# Side-chain replacements in a nanobody against threonine dehydratase

The target was threonine dehydratase from Bacillaceae.

Target sequence: MDFELEALDSESPVVVTIDPENGIYTIRKSDTSGEVFNTAEELHAWYKTHLNPMLFSSQTEYAQGLAWMENIIAREL

Starting nanobody, numbered sequentially along the chain: QLQLVESGGGLVQAGGSMRLSCAASRNIIDYAMGWHRQAPGKQRELVAKIVVDVTEYADSVKGRFTISRDNTKNTVYLQMNSLKVEDTAVYYCAAGSSLPRFDYWGQGTQVTVSS

Co-folded model of the target and the binder:
């Protein structure tokens, strides 16, 4: 599962992937190598601390992405 | 795979209210759910979206429309209040698991607002 956030100063979206069945936890920026994490909790913490909602075109979609991750994390316990 | 069926559309006078329902063929807990509409000669537009419990609305419907979901019934609702003639459109229920993309669509229900 993934979701995309459109950044205000970038032509390419930030893509977040959480796939527990395959052990995939990544955040990709189209002009960088991206970030890879060992757990959904590490990705979630990084998202909150490194992705400022003010940098994205929709603060609501940022919050939706956060809620989506938290829902997946809560069910994987 | 996932099938969506809208109901509750019809004719209503301006200023009136209407509730649309969308029945899903299976559990929707892991889906973003949305309502879109398409008026004649216009492009389809997002009206409302709900991800878990976080809602989003088009500016033209804020304060008048409310999206909600009941995961125990696999159903999504659109409550439409203070309806206007410009709300006349075919309304589509949609679901997606790769945001912001919606991959599953219903067949639509007509909403007609008369003055």
């Amino acid at each position: 599962m993934d979701f995309e956030l459109e950044a205000l100063d970038s032509e390419s979206p930030v893509v977040v992937t959480i796939d527990p069945e395959n052990g995939i936890y990544t955040i990709r920026k189209s002009d960088t190598s991206g970030e890879v994490f060992n757990t959904a909790e590490e990705l979630h913490a990084w998202y909150k601390t490194h992705l400022n909602p003010m940098l994205f075109s929709s603060q609501t979609e940022y919050a939706q992405g956060l809620a989506w991750m938290e829902n997946i994390i809560a069910r994987e316990l | 795979q996932l099938q969506l069926v809208e109901s509750g559309g019809g004719l209503v006078q301006a200023g009136g209210s209407m509730r649309l329902s969308c029945a899903a063929s299976r559990n929707i807990i892991d889906y973003a759910m949305g309502w879109h509409r398409q008026a004649p000669g216009k492009q389809r537009e997002l009206v409302a979206k709900i991800v878990v419990d976080v809602t989003e609305y088009a500016d033209s419907v804020k304060g008048r429309f409310t999206i909600s979901r009941d995961n125990t019934k696999n159903t999504v609702y659109l409550q439409m209040n203070s309806l206007k003639v410009e709300d006349t459109a075919v309304y589509y229920c949609a679901a997606g698991s790769s945001l912001p993309r919606f991959d599953y669509w219903g067949q639509g229900t007509q909403v007609t607002v008369s003055s």

All structures and changes in binding described here were computed predictions, unconfirmed by measurement.

## S97G

With S97G swapped into CDR3, the binder ended up with about the same predicted affinity as the starting design, which remained the baseline. Serine and glycine alike only grazed the target's M1, D2 and W68, suggesting that the hydroxyl contributed little.

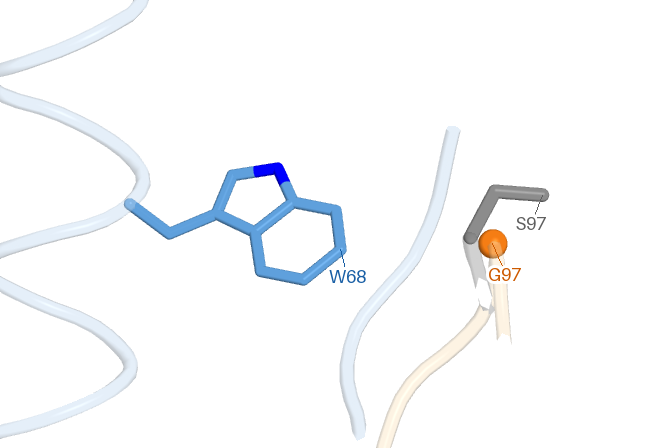
S97G beside target W68, with the old side chain in gray, the new residue in orange and the target in blue. Only one of the repeated predictions is pictured each time, with dashes for its possible hydrogen bonds; the text counts only contacts that most of the models share.

## S98L

The binder bearing S98L was predicted to engage the target about as tightly as the baseline. This CDR3 serine had hydrogen-bonded to target D2, whereas leucine merely brushed M1 and D2. Binder V51 and L99 also lost their packing against target W68, apparently at little net cost. Serine was retained.

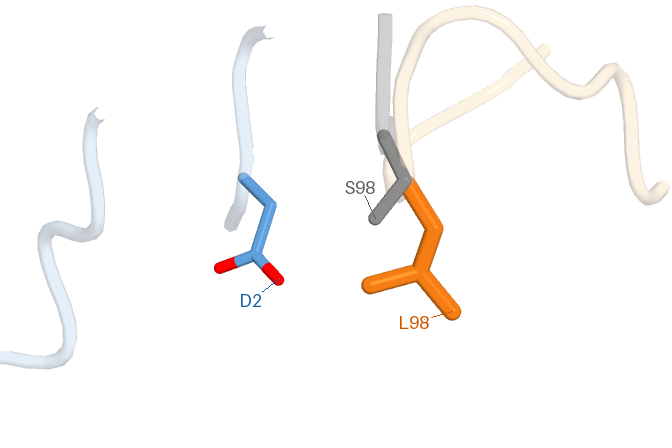
S98L with target D2.

## D30S

In the predictions, the D30S variant seemed to bind about as strongly as the baseline and was not adopted. Serine gave up the salt bridge from CDR1 to target R75, leaving marginal contact with M1, W68 and R75. That charge pair therefore appeared dispensable in this background.

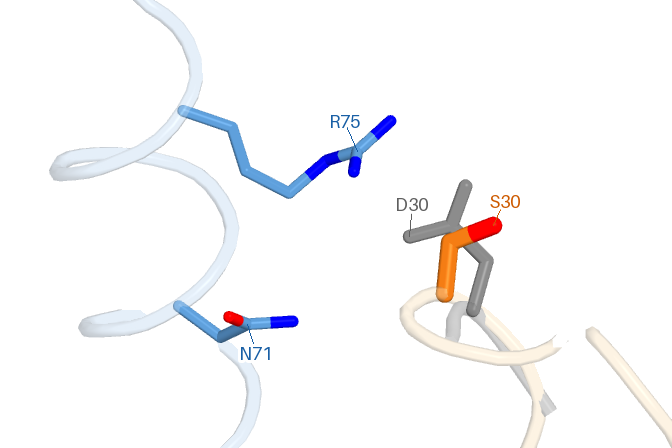
D30S near target N71 and R75.

## V54L

There was reason to expect that V54L would weaken binding. In CDR2, valine had rested against target A63 and Q64, with a backbone hydrogen bond to Q64. The leucine variant could not be placed reliably, perhaps because a longer side chain did not fit so close to the helix. Valine stayed.

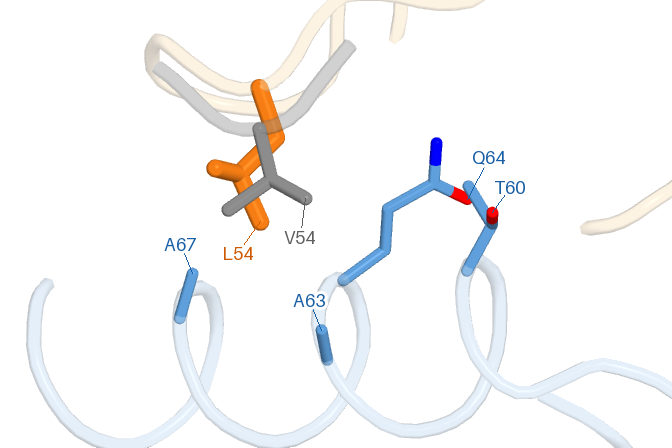
V54L with target T60, A63, Q64 and A67.

## S97K

If tested, S97K was expected to come out ahead of the baseline. Where serine had made only glancing contact, K97 formed a backbone-to-backbone hydrogen bond with target D2. Binder V52 gained packing against target W68, while binder L99 lost it. Lysine may have favored a CDR3 conformation that paired with the target strand, its positive charge suiting that acidic segment. This variant became the baseline.

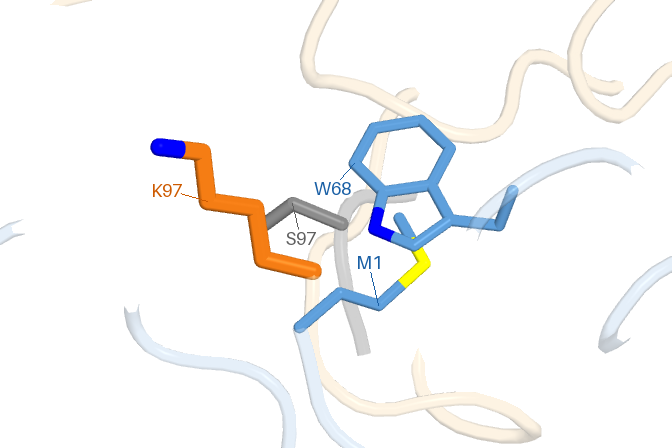
S97K beside target M1 and W68.

## G96F

The predicted effect of G96F on binding was severely detrimental, and glycine was kept. This CDR3 residue had scarcely reached target M1, yet phenylalanine left the complex without a dependable arrangement. The loop may have needed glycine's small size or backbone freedom.

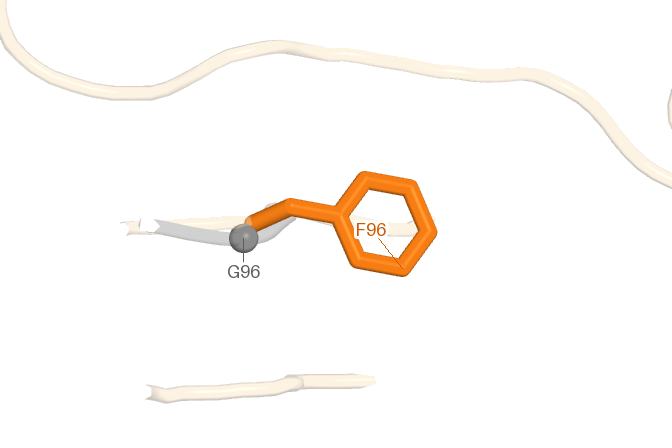
G96F laid onto the earlier design's pose, with no target residue close enough to draw.

## P100T

Swapping in P100T left a weaker predicted binder, which was set aside. Proline had packed against target E4, while threonine only skimmed E61. Binder L99 gained contact with target Q64, but K97 and L99 lost their backbone hydrogen bonds to target D2, and binder V52 came away from target W68. The proline ring probably held CDR3 in shape for strand pairing.

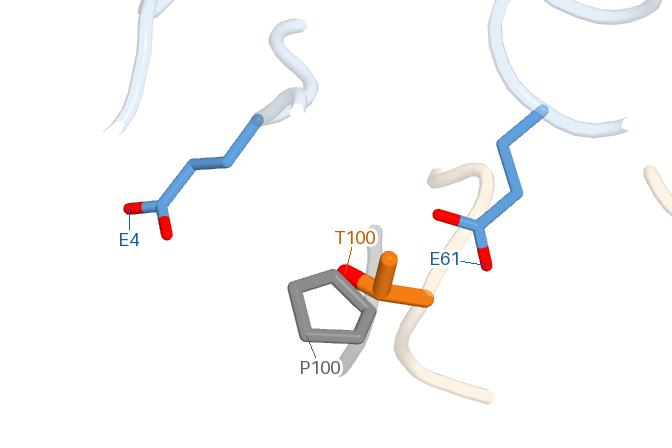
P100T with target E4 and E61.

## D30G

The binder bearing D30G was predicted to engage the target far less tightly than the baseline. Aspartate had lain against target W68 and formed a salt bridge with R75; glycine yielded no trustworthy binding geometry. Because serine had been tolerated earlier without that bridge, added flexibility in CDR1 was a likelier cause than lost charge alone. Aspartate stayed.

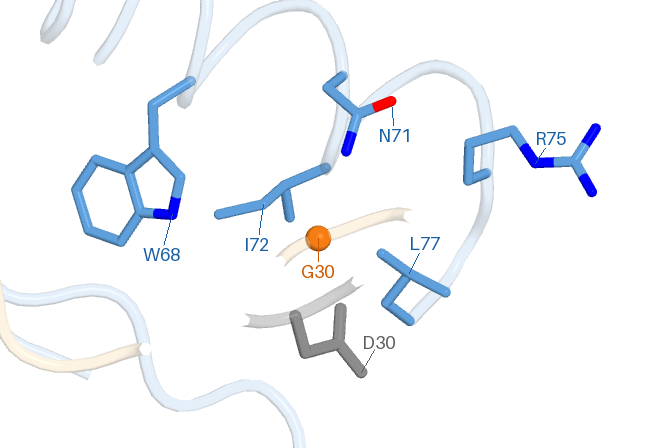
D30G among target W68, N71, I72, R75 and L77.

## I29E and T55P

The variant combining I29E and T55P seemed, as modelled, to bind more strongly than the baseline. In CDR1, isoleucine had only grazed target W68, N71 and R75, whereas glutamate packed against R75 and formed a salt bridge with it. In CDR2, proline remained as peripheral to target T60 and Q64 as threonine had been. Binder K49 also gained packing against target E61, and binder E56 a hydrogen bond to target S58.

Charge pairing, a stiffer CDR2 or both could have helped, since neither replacement was tried alone. Both entered the baseline.

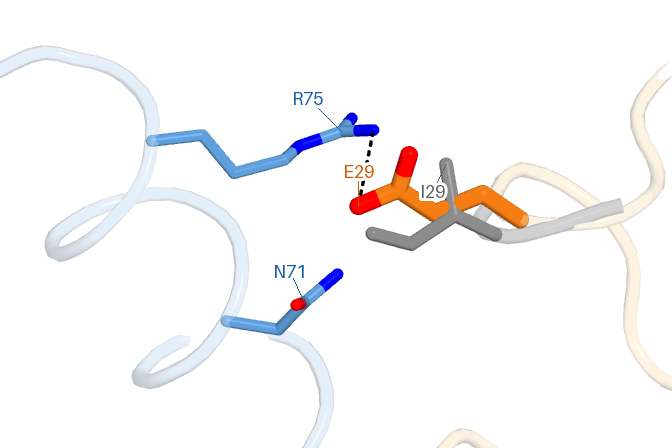
I29E beside target N71 and R75.

## E56L

There was reason to expect that E56L would make binding neither stronger nor weaker. Leucine preserved this CDR2 position's packing against target T60 and E61, and binder L99 regained contact with target W68. Removing a negative charge near target E61 may have offset the loss of the hydrogen bond to S58. The baseline was unchanged.

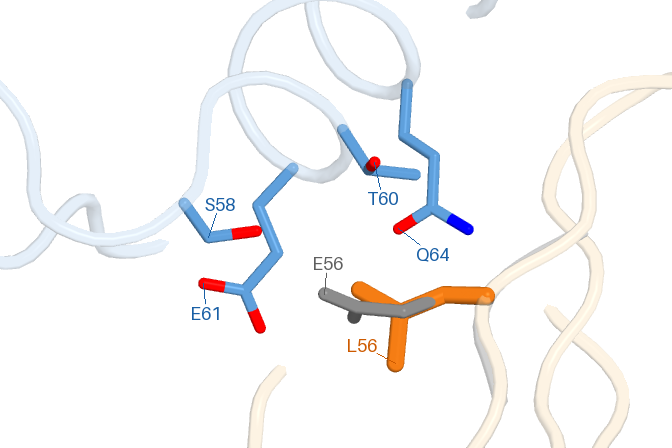
E56L with target S58, T60, E61 and Q64.

## V52F

If tested, V52F was expected to fall far behind the baseline, so valine was kept. This CDR2 residue had nestled against target A67, W68 and N71. Phenylalanine retained A67 and N71 but lost W68, and binder E29 stopped packing against target R75. The ring was probably too bulky to seat on that part of the helix.

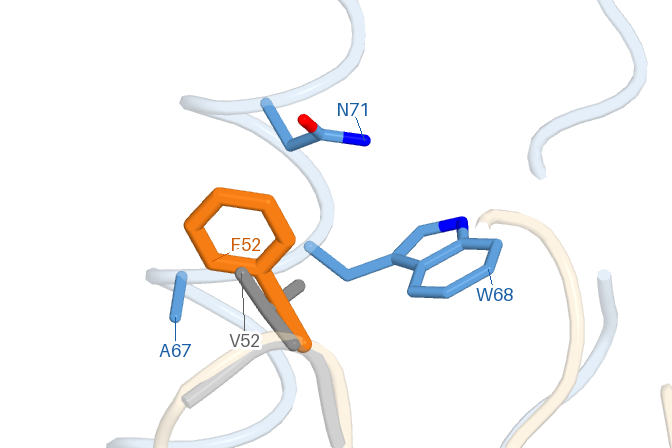
V52F against target A67, W68 and N71.

## L99I

The computed effect of L99I on binding was neutral. Isoleucine preserved the CDR3 backbone hydrogen bonds to target D2 and E4 and the packing against F3. It added contact with target E61, while binder P100 lost its packing against E4. Either aliphatic isomer appeared adequate, and leucine remained.

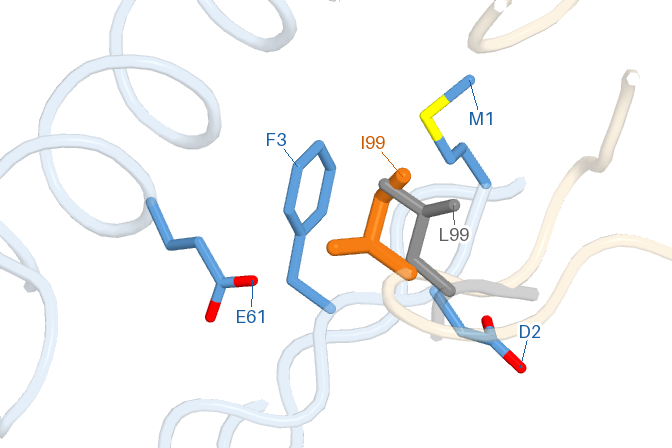
L99I with target M1, D2, F3 and E61.

## A32M and V52W

With A32M and V52W swapped in, the binder ended up far weaker in prediction, and neither was retained. A32 in CDR1 had hardly met target M1, while V52 had fitted against target A67, W68 and N71. No reliable placement emerged for the variant. Crowding by tryptophan would agree with V52F, although methionine could also have contributed.

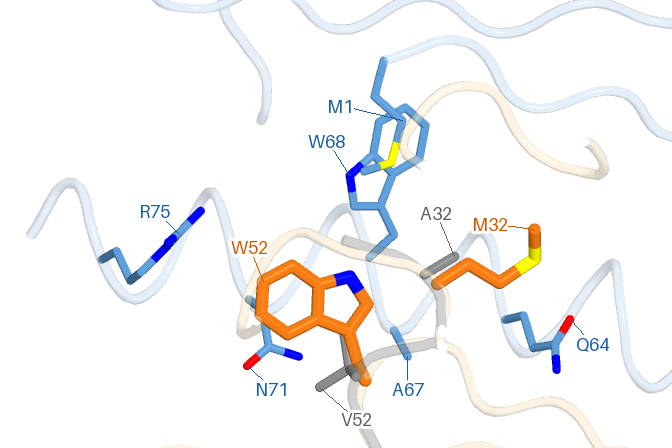
V52W and A32M with target M1, Q64, A67, W68, N71 and R75.

## K49S and L99Y

The binder bearing K49S and L99Y was predicted to engage the target far less tightly than the baseline. In CDR2, serine exchanged lysine's salt bridge and packing with target E61 for a hydrogen bond to Q64. Tyrosine kept the strand pairing and contact with target F3, and also reached E61. Binder V54 gained packing against target A63, but binder V51 and V52 lost target W68.

The missing charge pair, the larger ring or both might have been responsible. Neither replacement was carried forward.

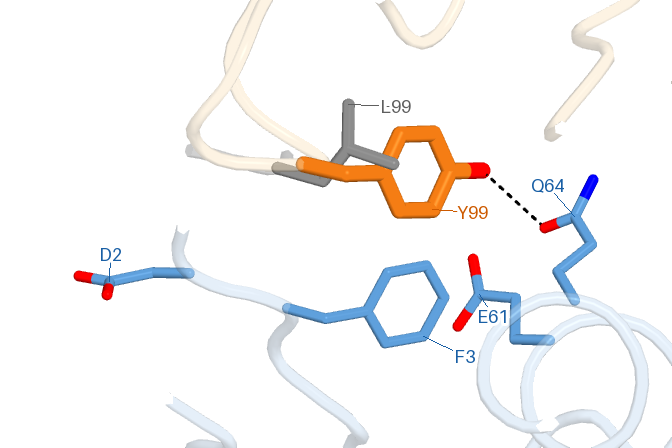
L99Y with target D2, F3, E61 and Q64.

## P100S

The modelled P100S variant seemed to bind far more weakly than the baseline and was dropped. Serine lost proline's packing against target E4 and found no lasting partner. Binder E29 lost its salt bridge and packing with target R75, and binder K49 its packing with target E61. New contacts from binder A32 to target W68, and from binder K97 to target M1 and W68, evidently did not compensate. Such scattered changes suggested that proline helped orient the whole binder.

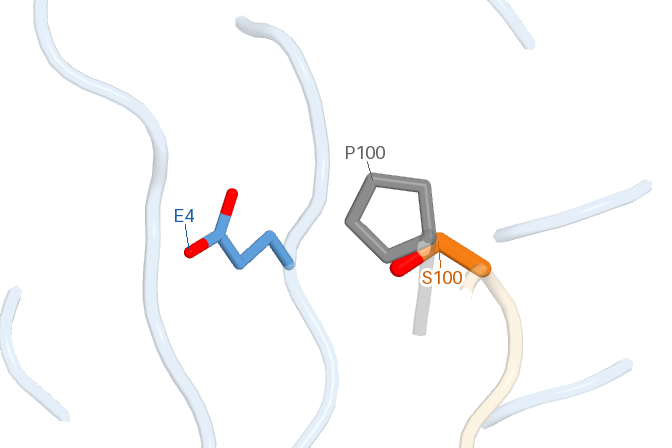
P100S beside target E4.

## E56D

There was reason to expect that E56D would strengthen binding, and it joined the baseline. Aspartate still packed against target T60 and remained near the like-charged E61, but lost the packing with E61 and the hydrogen bond to S58. Elsewhere, binder A32 settled against target M1. A shorter side chain may have eased the fit, though the contacts did not clearly explain the gain.

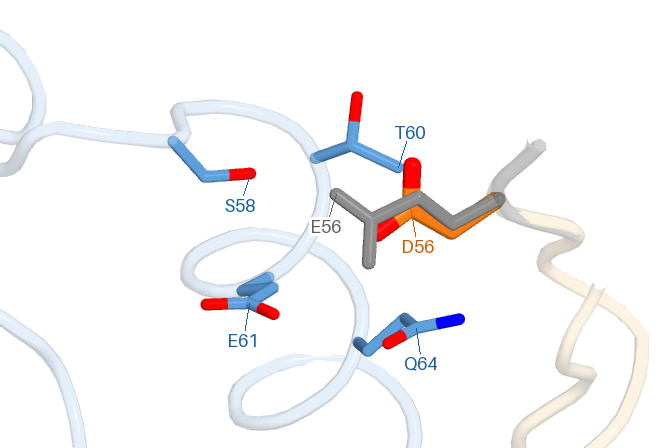
E56D with target S58, T60, E61 and Q64.

## P100T in the D56 background

If tested in this background, P100T was expected to come out far behind the baseline. Threonine again traded packing against target E4 for faint contact with E61, and binder L99 reached target Q64. Binder K97 lost its backbone hydrogen bond to target D2, while binder E29 and A32 stopped packing against target R75 and M1, respectively. This again pointed to a shaping role for proline, which was kept.

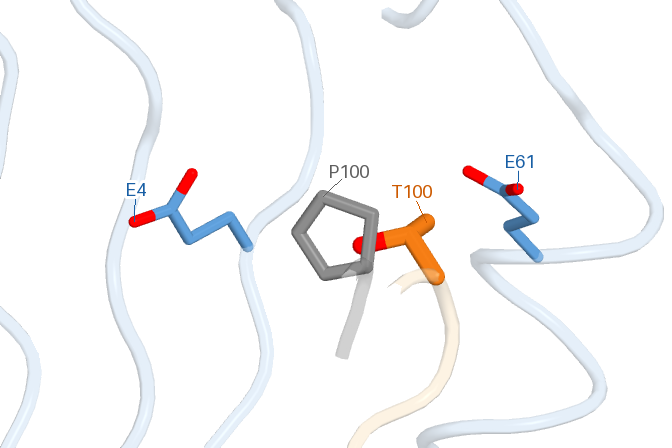
P100T near target E4 and E61.

## The resulting design and the target's preferences

The best design overall carried I29E, T55P, E56D and S97K. It was predicted to bind far better than the starting nanobody, with a confidently modelled interface.

Final sequence: QLQLVESGGGLVQAGGSMRLSCAASRNIEDYAMGWHRQAPGKQRELVAKIVVDVPDYADSVKGRFTISRDNTKNTVYLQMNSLKVEDTAVYYCAAGKSLPRFDYWGQGTQVTVSS

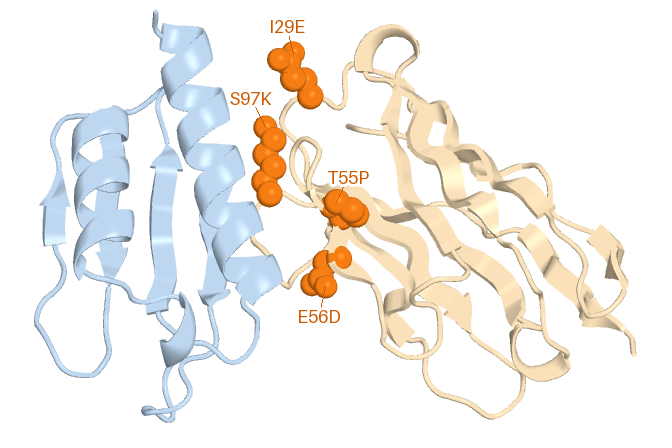
The whole final complex, with the target in pale blue, the binder in pale orange and side chains that differ from the start as orange spheres.

Along the target's N-terminal strand, the predictions favored a CDR3 able to pair backbone to backbone with D2 and E4. That meant lysine at binder position 97, leucine or isoleucine at 99 against target F3, proline at 100 and glycine at 96.

Against the target's helical surface, they favored compact hydrophobic side chains: valines at binder positions 52 and 54, alongside the unvaried V51, covered target Q64, A67, W68 and N71. Complementary charges flanked this patch, with binder K49 meeting target E61 and binder E29 and D30 meeting target R75. E29 was assessed only together with P55, and serine was tolerated at 30. At binder position 56, aspartate was preferred to glutamate, while leucine offered no gain.

The predictions disfavored greater bulk at binder positions 52, 54 and 96, glycine at 30, serine or threonine at 100, and the combination of K49S with L99Y.